# A nanobody against a KTSC domain-containing protein

A tryptophan on a β-strand was the most distinctive residue of this site on a KTSC domain-containing protein from Actinomycetota. The site also took in several strand leucines and a helix bearing both small and acidic residues. Nothing here was measured: the structures were computed, and every judgment about binding was inferred from them.

Target sequence: MEQVVDLATRKSGSIAVALVWDRSDETLRVFAYDGLTGEEIVVPVSGEEAAEVYRHPFAYTARSVKSNHSAGN

Starting nanobody: EVQLVESGGGVVQPGGSLRLSCAASGFTISSYAMYWYRQAAGIERELIAAILAGDFAAYVDSVKGRFTISRDNSENTMYLQMNSLRAEDTGLYYCARARRRGIGGVGIRKAIDSWGQGTLVTVSS

Structure prediction before any mutation:
Amino acid sequence: MEQVVDLATRKSGSIAVALVWDRSDETLRVFAYDGLTGEEIVVPVSGEEAAEVYRHPFAYTARSVKSNHSAGN
Amino acid sequence: EVQLVESGGGVVQPGGSLRLSCAASGFTISSYAMYWYRQAAGIERELIAAILAGDFAAYVDSVKGRFTISRDNSENTMYLQMNSLRAEDTGLYYCARARRRGIGGVGIRKAIDSWGQGTLVTVSS
């Protein structure tokens, strides 16, 4: 069952961003997708840094962890 | 000494409103991520709202559009405005502070270093 909760979402042009709370491990992540480039990122965040990363997700691509569907195990 | 003191709980009818307060002492509330949790009888307490840097507010789906988290830095107090209350909103409401300099990937609850005592909200006709 889905234990993933979108705490905030936004769209701006081709960019979609979500701040996501995963209830299974209680972590926060920022997901971002750029529809023009196809770039996707997933950045684990603390509560302290969540707003900054949510507002500027693509500044944090070096911190992205690949959230592979096949690595969900 | 860090303290969080909730107030504003009470008994209201369905559809009613309450405003909860979380008065903070021993730290500057604007410097920390702050949360509201709710605990219904027989259930683990659950995150319902967060107020993050720059007063960025975030909510779980069950309260979006009905609850508003805010803080007044001059009063060092966080608030939860609760509108359109339902019976399922009944429970003990806690405010919580997350430690600074947390590492991404660590769970929100594990990052909490201070809890209030809770204030009871009962929604019944």
């Amino acid at each position: 069952m889905e234990q993933v909760v979108d705490l905030a979402t936004r769209k701006s042009g081709s960019i979609a961003v979500a701040l996501v709370w995963d209830r299974s491990d209680e972590t926060l992540r920022v997901f971002a997708y750029d529809g023009l480039t196809g770039e996707e990122i997933v950045v684990p965040v603390s509560g302290e840094e969540a707003a900054e990363v949510y507002r500027h997700p693509f500044a944090y691509t070096a911190r992205s962890v690949k959230s592979n569907h096949s690595a969900g195990n | 000494e860090v303290q969080l003191v909730e107030s504003g709980g009470g008994v209201v009818q369905p559809g009613g409103s309450l405003r909860l307060s979380c008065a903070a002492s021993g730290f500057t509330i604007s410097s920390y991520a702050m949360y509201w949790y709710r605990q219904a009888a027989g259930i683990e307490r659950e995150l319902i709202a967060a107020i993050l840097a720059g007063d960025f507010a975030a909510y779980v789906d069950s309260v979006k559009g009905r609850f508003t988290i805010s803080r007044d830095n001059s009063e060092n107090t966080m608030y939860l405005q609760m509108n359109s209350l339902r019976a399922e909103d009944t429970g003990l409401y806690y405010c919580a502070r997350a430690r600074r300099r947390g590492i991404g990937g660590v769970g929100i609850r594990k990052a909490i270093d201070s809890w209030g005592q809770g204030t009871l909200v009962t929604v019944s006709s």

Numbering ran sequentially along each chain, without an antibody scheme. At the start, binder L47, V60 and I108 lay against the tryptophan, target W21. CDR2 reached both the strand around target L7 and the helix, while CDR1 and CDR3 met target G47 and E48. Each mutant was made from, and compared with, the current lead, initially the starting nanobody.

## CDR3 beside the target's E26 strand

G107H, in CDR3, was predicted to bind worse. The glycine had only grazed target D25, E26 and T27, and the histidine mutant could not be placed reliably on the target. The loop may have needed glycine's small size or backbone freedom there.

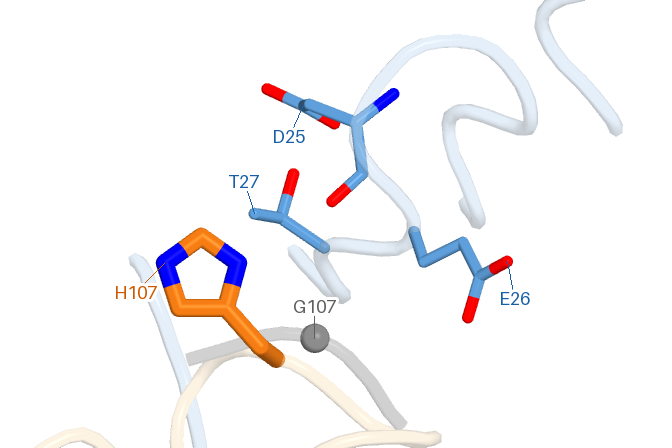
G107H near target D25, E26 and T27, with the old side chain in gray, the new one in orange and target residues in blue. Here and below, any dashes link polar atoms that lie close in one sampled model; the text goes by what most predictions agree on, which may be fewer bonds.

The neighboring substitution I108V was predicted to be advantageous and was carried forward. Valine kept isoleucine's backbone hydrogen bond with target E26 and its contact with L28, but no longer reached W21. Elsewhere, binder F56 gained target L19, and binder L47 lost target L7. A shorter β-branched side chain may have let the binder settle differently while preserving the backbone pairing.

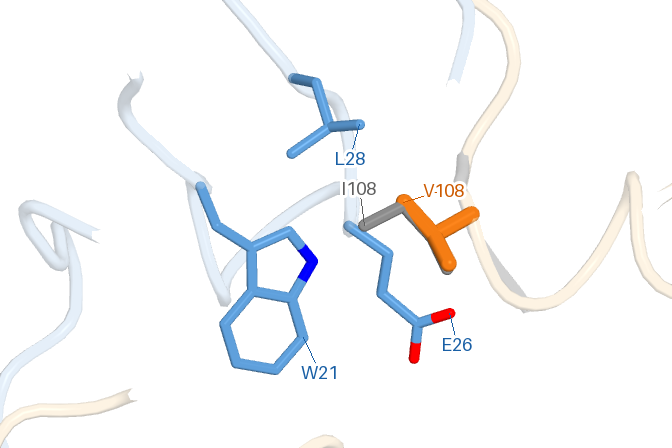
I108V with target W21, E26 and L28.

## CDR1 and CDR3 on helix and strand

Predicted binding was weaker with A33P in CDR1. Proline rested on target G47, as alanine had, and binder L47 regained target L7. However, binder F56 lost target A8, binder V60 lost target W21, and binder K64 lost its hydrogen bond to the backbone of target D6. Proline's rigid ring may have altered how the whole binder sat.

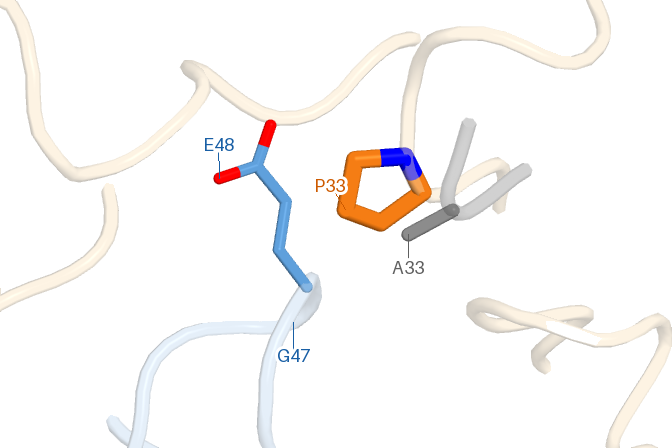
A33P beside target G47 and E48.

V108E was predicted to destabilize the complex. Valine had paired its backbone with target E26 and leaned on L28, whereas the mutant had no dependable binding geometry. Glutamate probably suited neither neighbor, bringing a negative charge to a spot between a leucine and another glutamate.

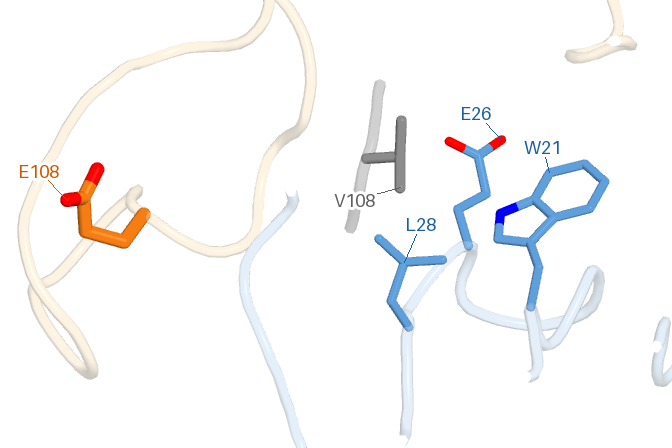
V108E superimposed on the earlier design's pose, with target W21, E26 and L28.

## CDR2 between strand and helix

The A58Q mutant was expected to be a much weaker binder. Alanine had sat against target L7, right beside the backbone hydrogen bond between binder Y59 and that leucine. No convincing complex emerged with glutamine, perhaps because such closely paired backbones left little room for a long polar side chain.

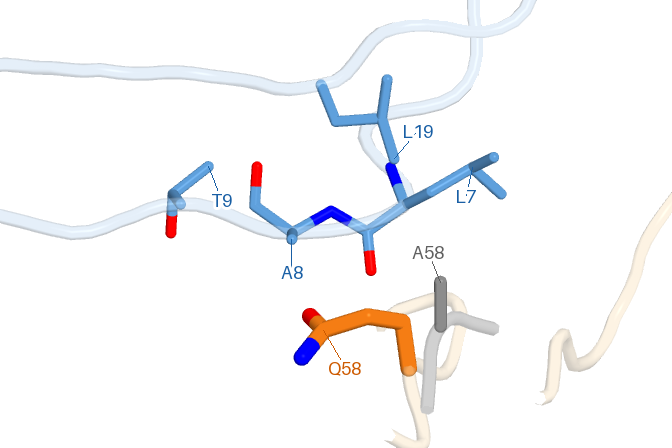
A58Q with target L7, A8, T9 and L19.

F56V was predicted to be severely damaging. The phenylalanine had spanned target A8 and L19 on the strands and A51 and Y54 on the helix, and with valine the binder's placement became uncertain. Valine is hydrophobic too, so the likely shortfall was in reach and surface area.

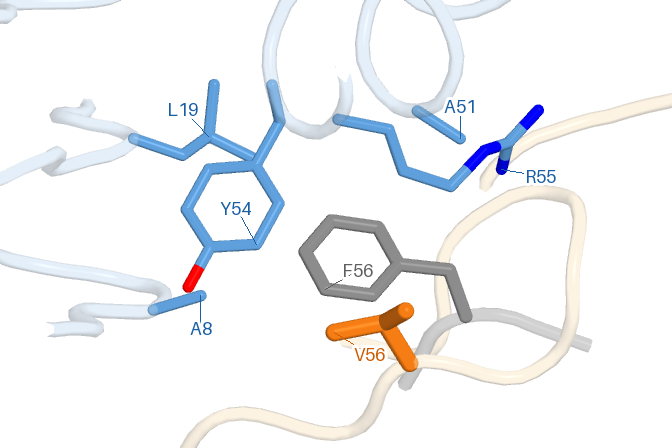
F56V among target A8, L19, A51 and Y54.

## Around the start of the target helix

A33L was predicted to bind much worse. Alanine's methyl group had met target G47, and the leucine mutant found no reliable fit. A glycine in a helix lets a partner approach closely, so leucine was probably too bulky. Together with the proline result, this suggested a position with little tolerance for a change of shape.

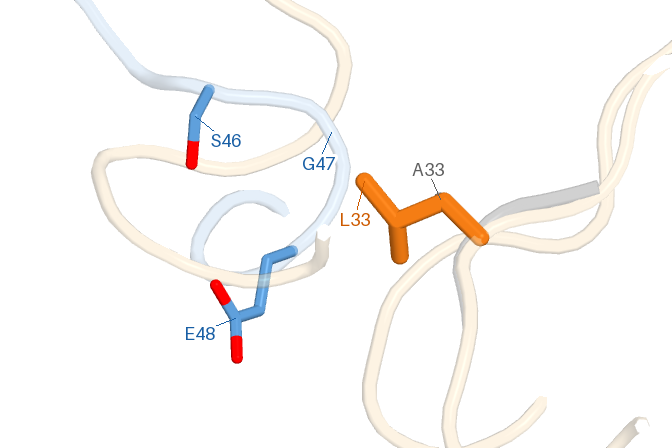
A33L laid onto the earlier design's pose, near target S46, G47 and E48.

In CDR3, G104I was predicted to destabilize the complex greatly. The glycine had only skimmed target P44, V45, S46 and E49, and the mutant's position was unresolved. Such light contacts did not explain so large a loss, although a β-branched residue may have prevented a turn that glycine allowed.

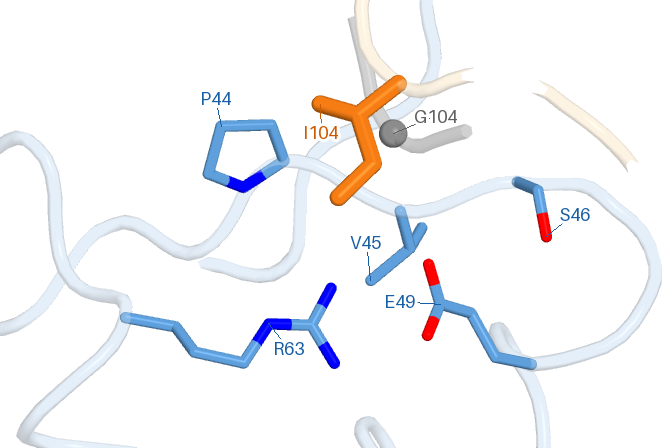
G104I with target P44, V45, S46, E49 and R63.

Predicted binding was far weaker for L52K in CDR2. Leucine had covered target G47, while the lysine mutant yielded no trustworthy complex. Despite the glutamates on this helix, the surface facing binder position 52 was largely nonpolar, and burying a charge there was probably costly.

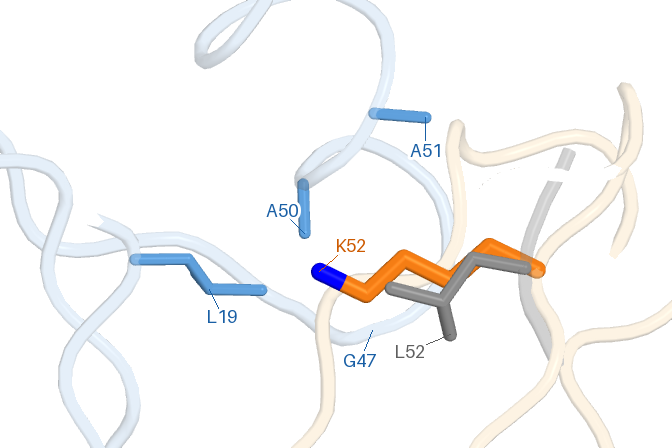
L52K overlaid on the earlier design's pose, with target L19, G47, A50 and A51.

The CDR3 mutant R100Y was expected to be a far weaker binder. Arginine had lain against target E48 and formed a salt bridge with it, and with tyrosine no clear binding mode remained. The lost charge may have contributed, as may a rigid ring in place of a flexible chain.

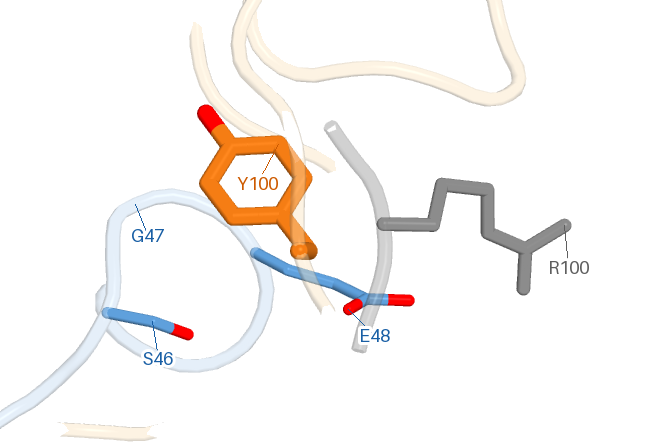
R100Y placed on the earlier design's pose, beside target S46, G47 and E48.

## The glycine-rich stretch of CDR3

G105I was predicted to be highly damaging. This glycine had made only glancing contact with target T27, P44 and V45, and the mutant could not be positioned with confidence. As at binder position 104, crowding or a distorted loop seemed a likelier cause than lost contacts.

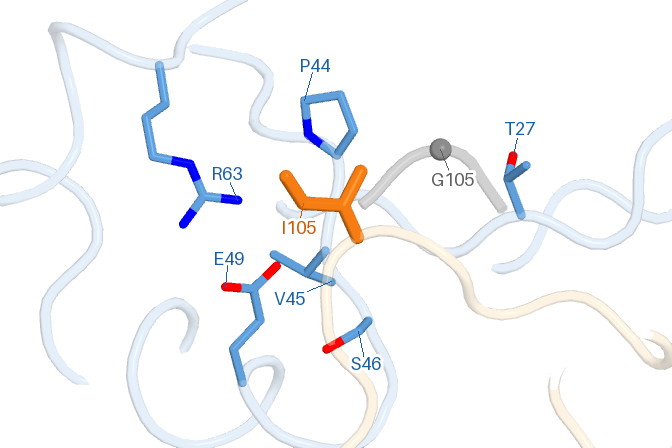
G105I superimposed on the earlier design's pose, with target T27, P44, V45 and their neighbors.

G107H, now made in the lead carrying V108, was again predicted to bind worse. Glycine's faint contact with target D25, E26 and T27 once more gave way to an uncertain placement. Shortening the adjacent side chain had apparently not helped the loop accommodate histidine.

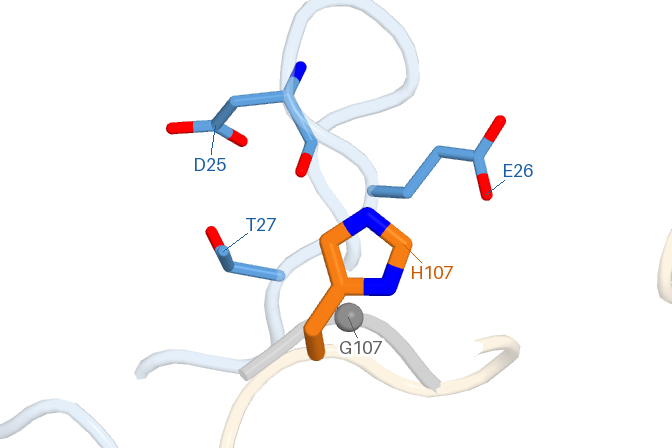
G107H alongside target D25, E26 and T27.

## CDR2 and CDR3 across the strands and helix

L52F was predicted to stabilize the complex greatly, and this mutant became the current lead. Where leucine had reached only target G47, phenylalanine also engaged A50 on the helix and L19 and L28 on the strands. The ring appeared to fill a hydrophobic groove between them, a reading that also fitted the poor result with lysine.

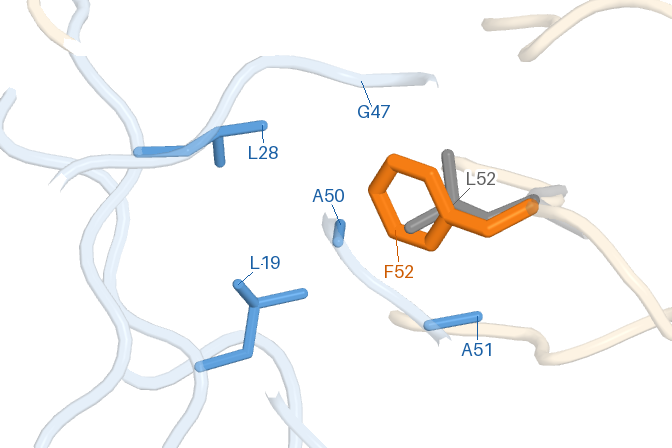
L52F among target L19, L28, G47, A50 and A51.

I103S, in CDR3, was predicted to bind better and joined I108V/L52F in the current lead. Isoleucine had merely brushed target S46, and serine made no persistent target contact, but the binder shifted. Binder Y35 now met target W21, binder Y37 hydrogen-bonded to target E26, and binder L47 recovered target L7. In exchange, binder F56 lost target L19, and binder V60 left target V5 and W21. The benefit was therefore probably indirect, arising from the new seating.

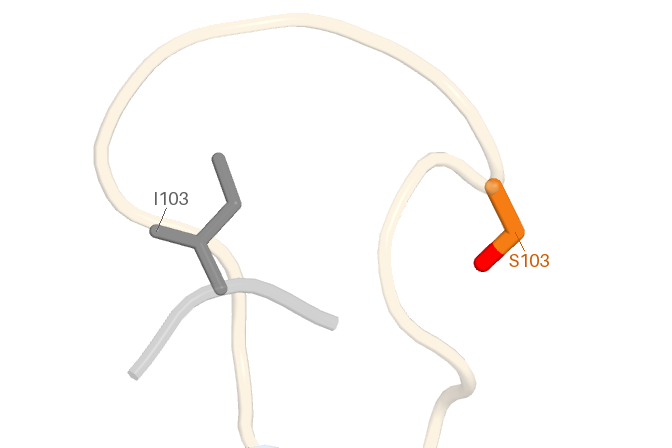
I103S with the old binder laid onto the new pose and no target residue near enough to be drawn.

In this new background, F56V was predicted to bind far worse. Phenylalanine had contacted target A8, A51 and Y54, whereas valine retained only A51. This supported the earlier inference that a large side chain was needed to bridge strand and helix.

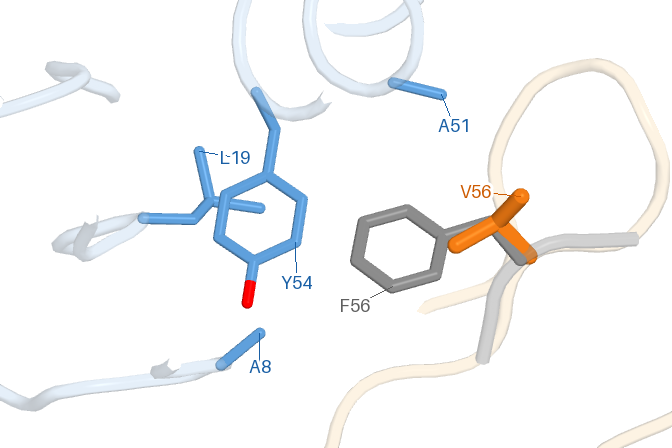
F56V with target A8, L19, A51 and Y54.

## The CDR3 arginines and the helix glutamates

R100K was predicted to be tolerated, with binding about unchanged, and the current lead kept arginine. By this stage binder R100 rested against target E48 without the earlier salt bridge, and lysine did the same. Both offer a long, flexible chain ending in a positive charge, which plausibly made them interchangeable.

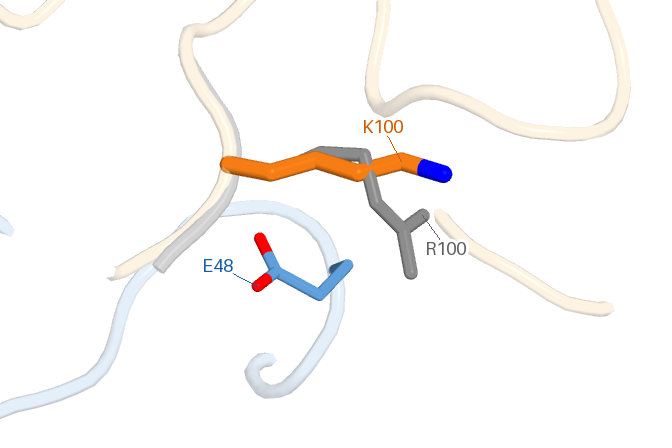
R100K beside target E48.

Predicted binding was essentially the same with R101Q, which was not carried forward. Glutamine preserved the backbone hydrogen bond to target E48. It gave up arginine's packing and salt bridge with target E49, but also removed a positive charge from the vicinity of target R63. Meanwhile, binder G102 gained a backbone hydrogen bond to target E48, and binder V106 settled against target P44 and V45. These gains and losses seemed to cancel.

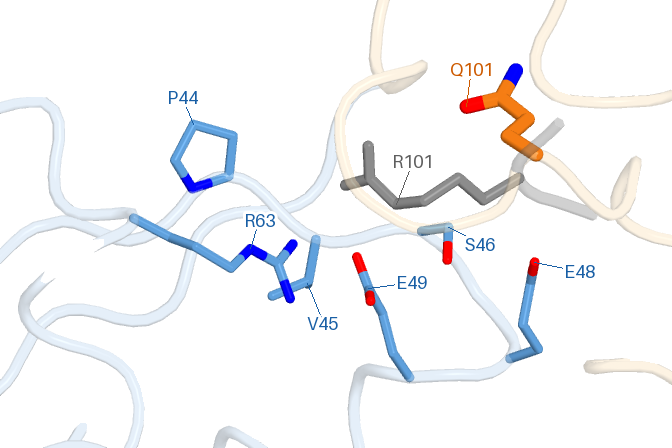
R101Q with target P44, V45, E48, E49 and R63.

The R100A mutant was expected to be a weaker binder. Alanine scarcely reached target E48, and binder R101 lost both its packing against target E49 and its closeness to target R63. Taken with the lysine and tyrosine results, this suggested that position 100 needed length and flexibility, possibly with a positive charge.

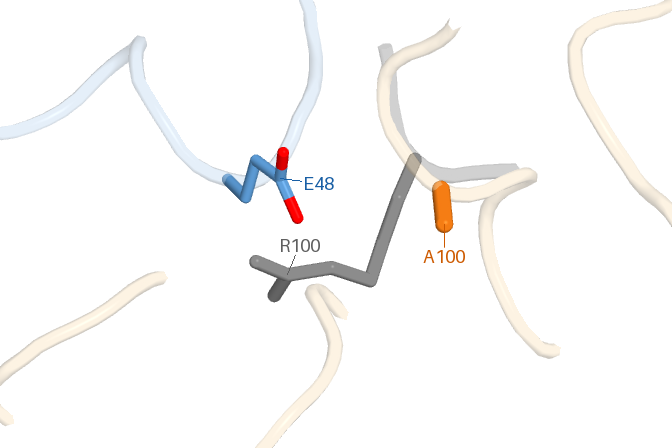
R100A next to target E48.

## The interface as a whole

The best design carried L52F/I103S/I108V. It was predicted to bind far better than the starting nanobody, and its interface was modelled with confidence.

Final nanobody: EVQLVESGGGVVQPGGSLRLSCAASGFTISSYAMYWYRQAAGIERELIAAIFAGDFAAYVDSVKGRFTISRDNSENTMYLQMNSLRAEDTGLYYCARARRRGSGGVGVRKAIDSWGQGTLVTVSS

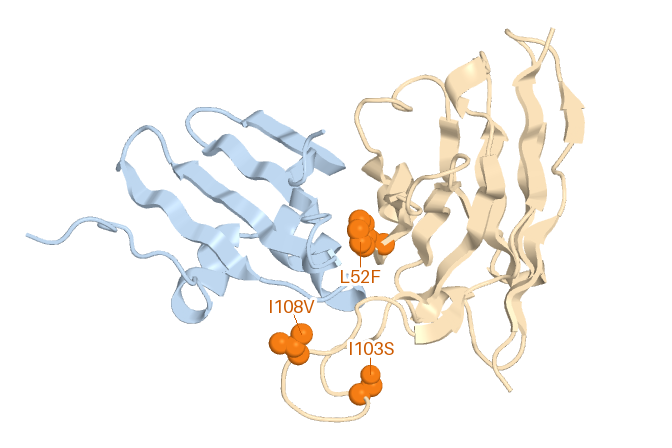
The whole final complex, with the target in pale blue, the binder in pale orange and the side chains that differ from the start as orange spheres.

The predictions favored aromatic rings in CDR2 that bridged the target's strands and helix: binder F52 against target L19, L28, G47 and A50, and binder F56 against target A8, A51 and Y54. Where the chains came close, they favored alanine, at binder position 33 over target G47 and at position 58 beside the backbone pairing of binder Y59 with target L7.

Binder Y35 and L47 covered target W21, binder Y37 and A111 met target E26, and binder E46 formed a salt bridge with target R23. These positions were never varied, so their preferences remained untested.

In CDR3, the predictions favored arginine or lysine at position 100 against target E48, and accepted arginine or glutamine at 101, where the backbone supplied a hydrogen bond. They preferred serine to isoleucine at 103, and valine to isoleucine or glutamate at 108, although neither position was among the final model's main contacts. They argued against bulky replacements for binder G104, G105 and G107, lysine at 52, a small side chain at 56, tyrosine or alanine at 100, and larger residues at 33 or 58.